The target is a bacterial R3H domain-containing protein. Its binding site spans a strand running from E73 to R78, a helix bearing R59, H63 and D67, and a helical patch around S118, Y119, R121 and Y122, with R145 on a nearby loop.

The target sequence is: MQMSEERRRSGPRRRPDSRRRGHDSPPNSNIRGMISGLEEKLRESIKPESLSRLNFFERKLIHRHFDHSAMYETRTYRNADNFTLYIYPIGNIEKFAREKAQEAVDSGDSVDFPPMGSYERYIVHNTLKDFSGVETASQGEGSERYVQVTSKRFGRGLKRIVRKIRLF

The binder is a 77-residue minibinder that starts as: MSEERRKILKRRLSRLIEKIPEFYEIDEEMEILEEDIKVNLDEGYGFYKYKLRNKKTGEIKKVSGFLDIEKEPIFEK

Predicted structure:
């Protein structure tokens, strides 16, 4: 909630060059097709899409496109000399998280999310912090790290009572 | 996590924190009223929150964001 109220200022103030727009060839058609493809792939996905080999201007256009939607979040990461742009379907992840939490409540057992990166796990944790009757914890390491959601109600109080009596 | 990994993450965190003022163009005309940075190294992420005041106008500006430390993010939005 609080994260969406105040956002960012753009970086460098200078534009690198005057644009040559309005020629017969549409300069943005490749990017528009790419964005449409991203939206199609992300529509029902809980996994981010990643793009590499984009220059700064191409990445900025994609950031701007998705920046206006609460259903998406974009982030760029550097790996050595390469930049990778990630587009996260956070709306889908939130929905998936609530569905899995309800599954845990209904079964009285734990439910494992698939392995996820740090941002996806944060979205799951944040979504479920106010979900009644569950707890979340990350398990595993590196690329295998995932969130586990467990029901608070089943066995917790009962096991605690039994253990206290036995230890006494 | 290994001690080597922890050192890498802490070093990356330090570099990221130094970039925040540059990205938001926090200059002499801006006063930092609050700076709150919380990090969970085990999860590999954290958050920042700044409360700023323009010294000339008195206007308050709040900025916040997610810090991914497991990867090497760049500020470009």
């Amino acid at each position: 909630m609080q994260m969406s109220e105040e956002r960012r200022r753009s970086g460098p103030r200078r534009r690198p060059d005057s644009r040559r727009r309005g020629h017969d060839s549409p300069p943005n058609s490749n990017i528009r097709g790419m964005i449409s493809g991203l939206e199609e792939k992300l529509r029902e996905s809980i996994k981010p899409e990643s793009l590499s080999r984009l220059n700064f201007f191409e990445r900025k256009l994609i950031h701007r496109h998705f920046d206006h939607s609460a259903m998406y979040e974009t982030r760029t990461y550097r790996n050595a000399d390469n930049f990778t742009l990630y587009i996260y379907p956070i709306g889908n992840i939130e929905k998936f998280a609530r569905e899995k939490a309800q599954e845990a409540v209904d079964s009285g057992d734990s439910v494992d999310f698939p392995p996820m990166g740090s941002y996806e796990r944060y979205i799951v944790h944040n979504t479920l912090k106010d979900f009644s009757g569950v707890e979340t914890a990350s398990q595993g390491e590196g690329s295998e790290r995932y969130v586990q959601v467990t029901s608070k109600r089943f066995g917790r109080g009962l096991k605690r009572i039994v253990r206290k009596i036995r230890l006494f | 996590m290994s001690e080597e990994r922890r050192k890498i993450l802490k070093r990356r965190l330090s570099r990221l924190i130094e970039k925040i003022p540059e990205f938001y163009e926090i200059d002499e005309e801006m006063e930092i009223l609050e700076e709150d940075i919380k990090v969970n190294l085990d999860e590999g992420y954290g958050f920042y929150k700044y409360k700023l005041r323009n010294k000339k106008t008195g206007e308050i500006k709040k900025v916040s964001g997610f810090l991914d430390i497991e990867k090497e993010p760049i500020f470009e939005k």

Nothing here is measured in a lab: both the structures and the verdicts are computed predictions. Each mutant is built on the best design so far, the incumbent, and compared with it. Mutations are always in the binder, and target residues are identified as such.

What happens with F47→L, K61→Y and K71→F? F47 rests against target Y122 and K71 against target Y77, while K61 has no steady partner. The modelled interaction gets much weaker, and the binder cannot be placed reliably. A rigid ring may be a poor substitute for flexible K71, but the mutations cannot be separated.

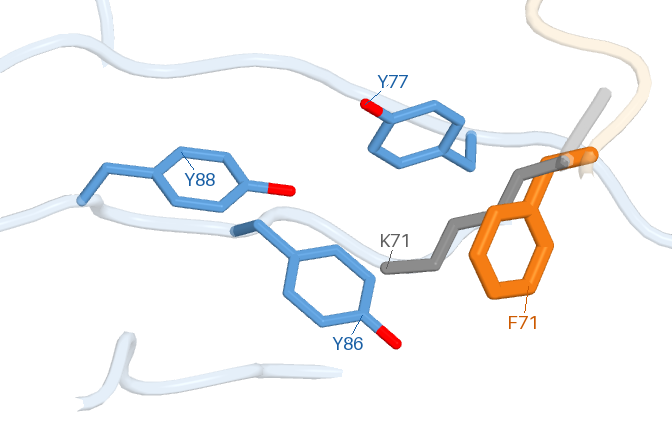
K71→F, with the old side chain in gray, the new one in orange, and target Y77, Y86 and Y88 in blue. In every panel, a dashed line is a polar contact in that particular model; the discussion ignores those that don't recur across predictions.

How does the binder fare with F66→A, E70→Y and E76→R? F66 lies against target R75, Y119 and Y122, while E70 and E76 form salt bridges with target R121 and R59, respectively. This is a far poorer predicted binder, with no dependable pose. Losing an aromatic ring and both charge pairs is a plausible cause.

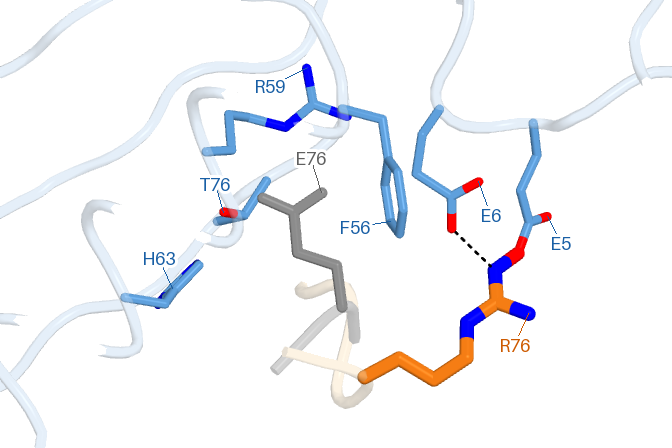
E76→R with target F56, R59, H63 and T76.

What about F66→S, P73→Q and E76→N? Alongside the contacts of F66 and E76, this changes a proline that leans on target Y77. Predicted binding falls sharply, and no clear arrangement emerges. The neutral polar replacements probably supply neither the nonpolar surface nor the negative charge of the originals.

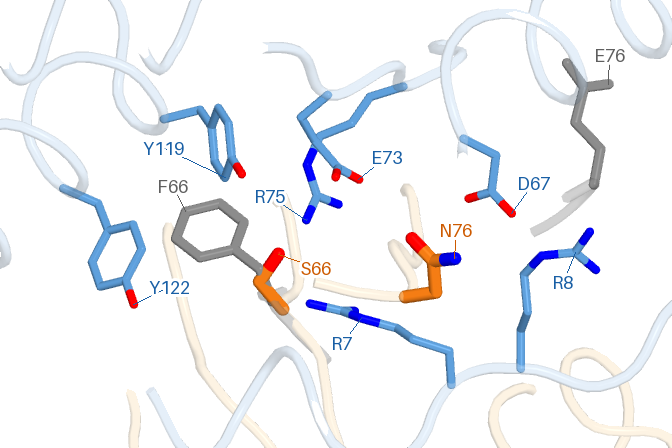
E76→N and F66→S, overlaid on the incumbent's pose, with target D67, E73, R75, Y119 and Y122.

Do Y24→D and F66→R make a difference? Y24, in the first helix, has no regular target contact, whereas F66, on the third strand, touches target R75 and hydrogen-bonds to it through the backbone. The mutant is a much poorer predicted binder. Its pose is uncertain, but an arginine beside target R75 could bring like charges together.

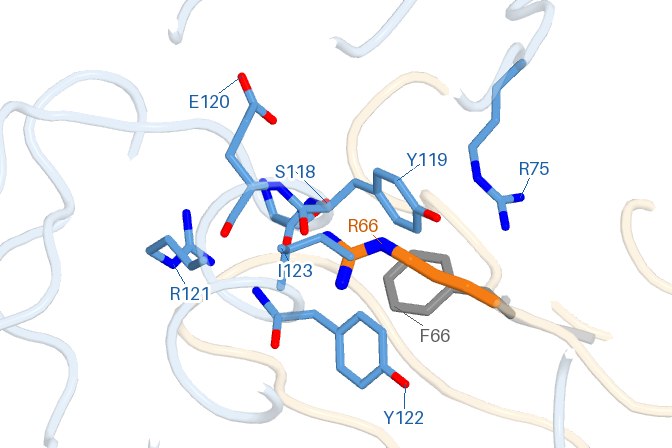
F66→R, overlaid on the incumbent's pose, among target R75, Y119, R121 and Y122.

Where do D42→E, K62→E and I74→V lead? D42 pairs with target R145, K62 has no steady contact, and I74 touches target T76 and F83. The modelled interaction is essentially unchanged, so the incumbent stays. E42 only grazes target R145, while V74 keeps the backbone hydrogen bond to target T76 and adds packing against target Y77 and R78. A small loss and a small gain may cancel.

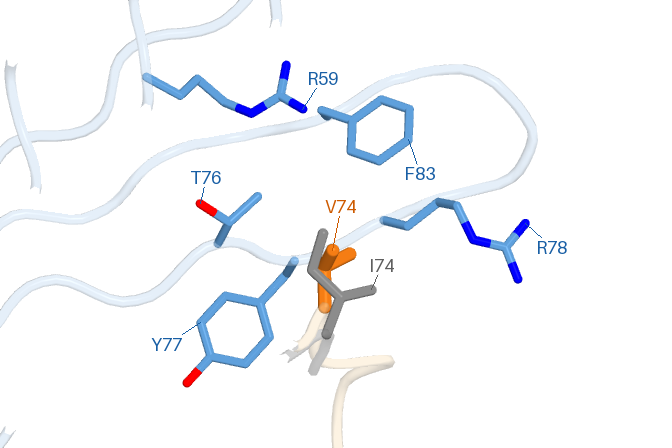
I74→V with target T76, Y77, R78 and F83.

What comes of L9→H, E25→G and K62→E? These sit in the first helix, a loop and the third strand, and none consistently touches the target. The modelled interaction gets weaker, and the pose becomes unreliable. Contacts do not explain this, though histidine in place of a helical leucine might disturb the binder's own fold.

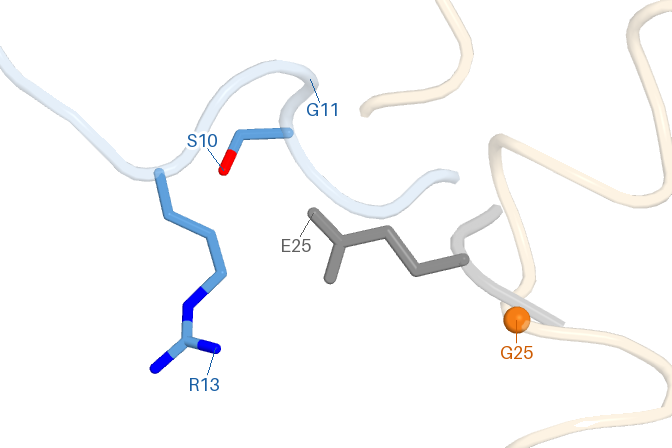
E25→G, overlaid on the incumbent's pose, near target S10, G11 and R13.

How about D42→E with K49→R? D42 makes the salt bridge to target R145, and K49, on the second strand, has no lasting target partner. The result is a far poorer predicted binder that cannot be positioned with confidence. Since D42→E is tolerated in an earlier mutant, suspicion falls on K49→R or the combination, for no reason the contacts reveal.

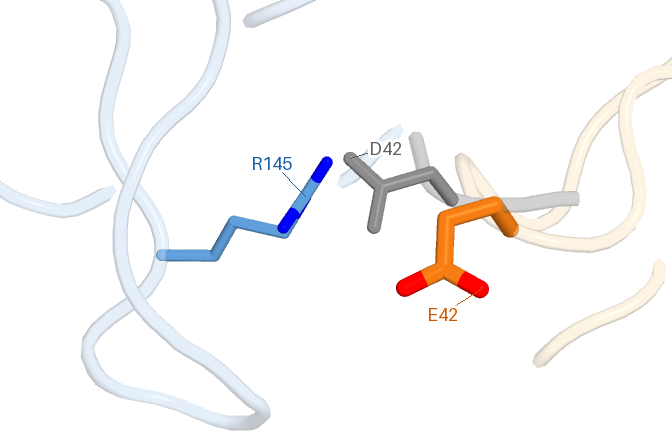
D42→E beside target R145.

What do Y45→I, K61→N and I74→L do? Y45 lies against target S118 and Y122, I74 against target T76 and F83, and K61 makes no stable contact. Modelled binding is much weaker. There is no trustworthy pose to inspect, but isoleucine may cover target Y122 less well than a ring, and leucine branches differently from the residue it replaces.

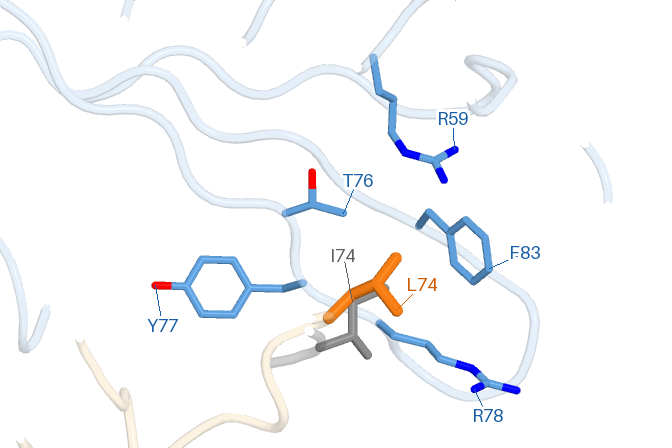
I74→L with target T76, Y77, R78 and F83.

How does the design respond to E25→K, K61→R and D68→V? Only D68 steadily engages the target, hydrogen-bonding to its Y77 and S118. The mutant is a far poorer predicted binder, and its placement is unresolved. Valine's side chain cannot accept those hydrogen bonds, and removing acids may also suit this arginine-rich site badly.

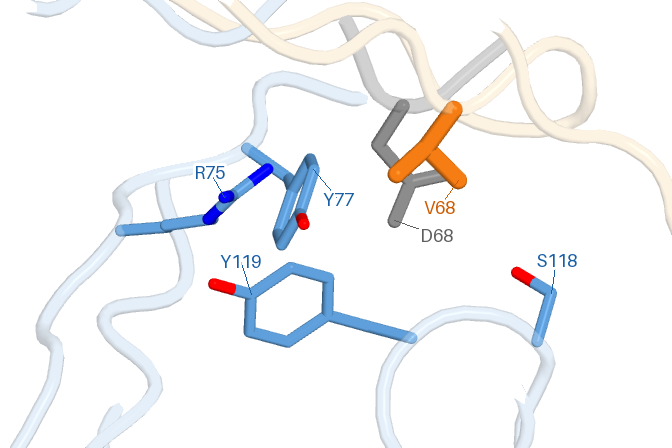
D68→V among target R75, Y77, S118 and Y119.

And S64→L, E70→K and K71→A? S64 has no regular partner, E70 meets target S118 and R121, and K71 rests on target Y77. The modelled interaction weakens greatly, leaving no reliable pose. Lysine at position 70 could repel target R121, while alanine offers less surface to target Y77.

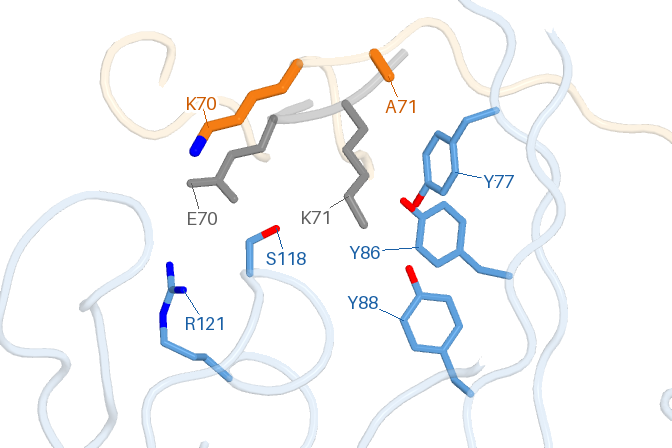
K71→A and E70→K with target Y77, S118 and R121.

What follows from V63→T, F66→A and E76→Y? V63 lacks steady target contacts, F66 nestles against target Y119 and Y122, and E76 bonds to target R59, H63 and T76. Predicted binding is far weaker, with the geometry in doubt. As in the other mutants that change both F66 and E76, lost packing and lost charge are both candidates.

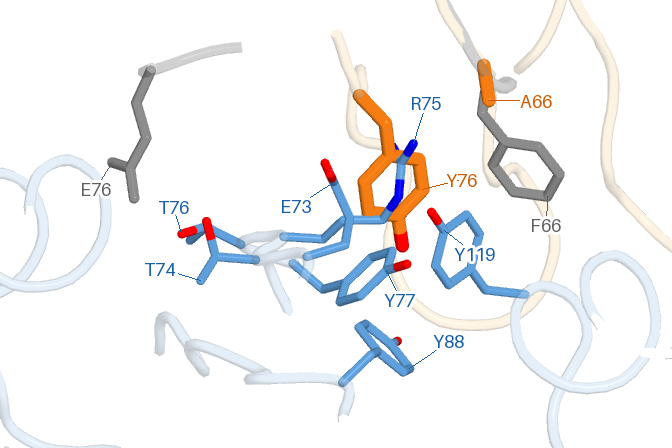
E76→Y and F66→A, overlaid on the incumbent's pose, with target R75, T76, Y77 and Y119.

Does anything shift with Y45→F, S64→A and E76→R? Y45 touches target S118 and Y122, S64 has no stable contact, and E76 pairs with target R59. This is a much poorer predicted binder, without a convincing pose. The first two mutations each remove only a hydroxyl, so the charge reversal beside target R59 is the likeliest cause, though it is not isolated.

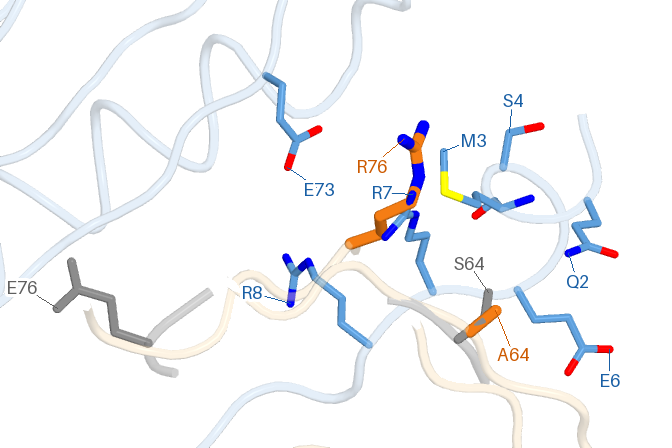
E76→R and S64→A, overlaid on the incumbent's pose, with target E6, R7, R8 and E73.

What is the effect of E43→N, Y45→S and S64→R? E43 forms salt bridges with target R121 and R145 and a hydrogen bond with target S138. Y45 covers target Y122, and S64 has no steady partner. The modelled interaction becomes far weaker, and no pose is dependable. Stripping an acid and a ring from the same patch may be responsible.

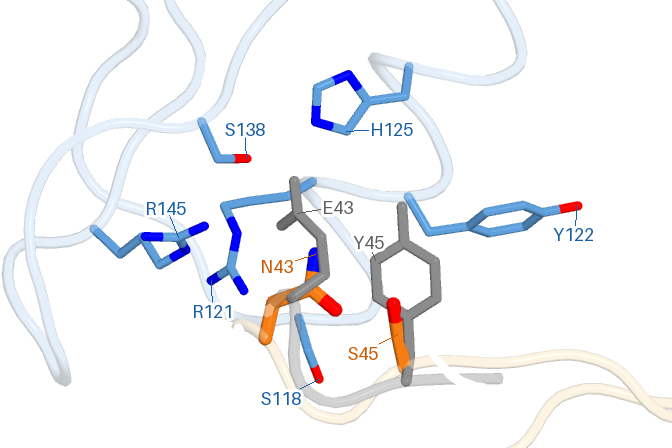
E43→N and Y45→S, overlaid on the incumbent's pose, with target R121, Y122, S138 and R145.

How do D42→Y, F66→E and I74→T play out? D42 pairs with target R145, F66 meets target Y119 and Y122, and I74 reaches target F83. Predicted binding drops steeply, and the binder's position is unclear. The mutant probably suffers from trading a salt bridge away while putting polar groups against aromatic surfaces.

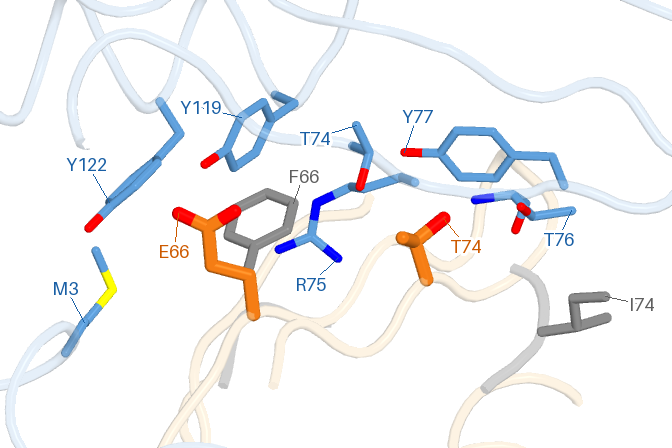
F66→E and I74→T, overlaid on the incumbent's pose, with target R75, T76, Y119 and Y122.

What about L13→A, K62→E and I74→V? Neither L13, in the first helix, nor K62 regularly touches the target, while I74 lies on target T76 and F83. This mutant is a better predicted binder and becomes the incumbent, carrying all three mutations forward. V74 keeps its backbone bond and packing and also reaches target R78, while A13 and E62 make no steady contact. The earlier mutant with K62→E and I74→V only ties, so the difference presumably lies in adding L13→A, keeping D42, or both.

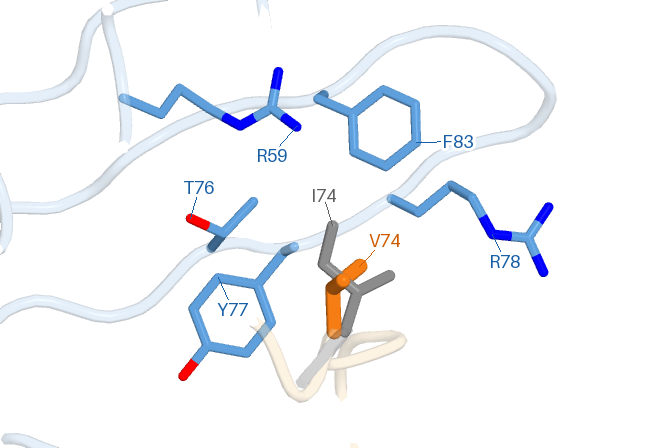
I74→V with target R59, T76, Y77, R78 and F83.

Where do Y45→E, E70→K and E76→S take this incumbent? Y45 touches target S118 and Y122, E70 now hydrogen-bonds to target S118, and E76 holds target R59, H63 and T76. The modelled interaction gets much weaker, so the mutations are dropped. No pose is secure, but losing the ring at 45 and the acid at 76 fits earlier setbacks.

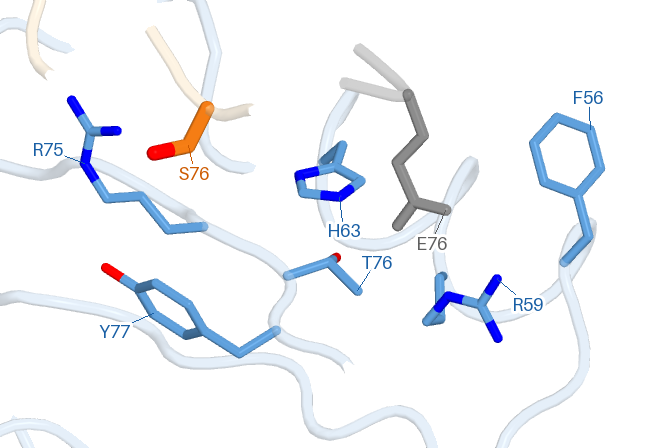
E76→S, overlaid on the incumbent's pose, near target R59, H63 and T76.

What happens with P21→K and F47→L? In the incumbent, neither P21, in the first helix, nor F47, on the second strand, keeps a steady target contact. The modelled interaction gets stronger, and both mutations are kept. L47 settles against target Y122, while K21 finds no regular partner. Elsewhere, F66 gains contact with target S118 and K77 a hydrogen bond to target T74, while Y45 leaves target S118 and the hydrogen bonds from D68 to target Y77 and E70 to target S118 disappear. Removing proline may steady the helix, or leucine may fit better here.

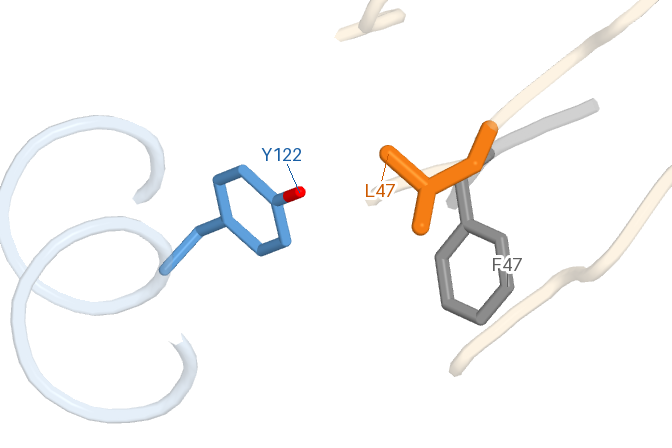
F47→L beside target Y122.

How does the design fare with L9→Y, I20→V and E25→G? L9 and I20 sit in the first helix without lasting target contacts, and loop residue E25 now rests against target R14. The mutant is a better predicted binder and takes over as incumbent. None of the new residues steadily touches the target, so contacts do not explain the gain, which might arise within the binder's fold.

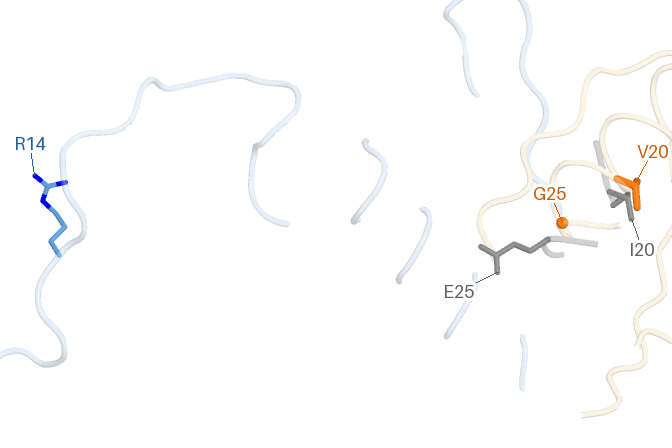
E25→G and I20→V with target R14.

That mutant is the best design overall, and a far better predicted binder than the start, with a confidently modelled interface. It carries L9→Y, L13→A, I20→V, P21→K, E25→G, F47→L, K62→E and I74→V.

Its sequence is: MSEERRKIYKRRASRLIEKVKEFYGIDEEMEILEEDIKVNLDEGYGLYKYKLRNKKTGEIKEVSGFLDIEKEPVFEK

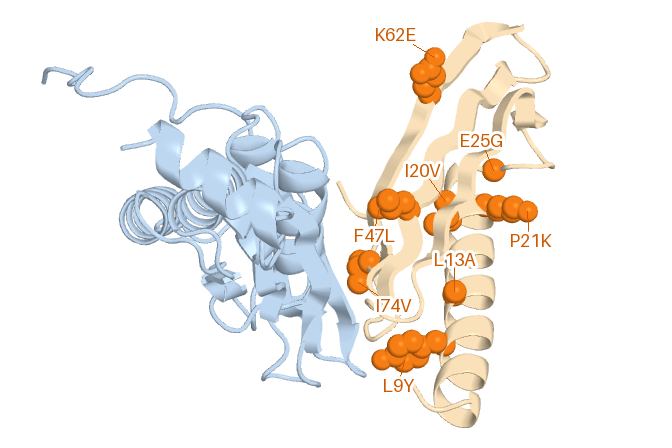
The whole final complex, with the target in pale blue, the binder in pale orange, and side chains that differ from the start as orange spheres.

For this target, the predictions favor acids facing its arginines: binder D42 and E43 at the target's R121 and R145 patch, binder E72 at target R78, and binder E76 at target R59. Binder K77 supplies the opposite charge for target D67 and E73, and binder D68 hydrogen-bonds to target S118.

They also favor nonpolar cover for the target's rings. Binder F66 lies against target Y119 and Y122, binder Y45 and L47 join it on the latter, and binder K71 and P73 rest on target Y77. Binder positions 72 and 74 pair backbone to backbone with the target's strand, and valine or isoleucine suits 74.

The changes to avoid are replacing F66 or E76, removing the ring at 45, and stripping or reversing the acids at 43, 68 and 70. All accompany much weaker predicted binding, though always alongside other mutations. Every predicted gain preserves those residues and includes a change in the binder's first helix, so the predictions favor keeping the charge pairs and aromatic core while adjusting the scaffold behind them.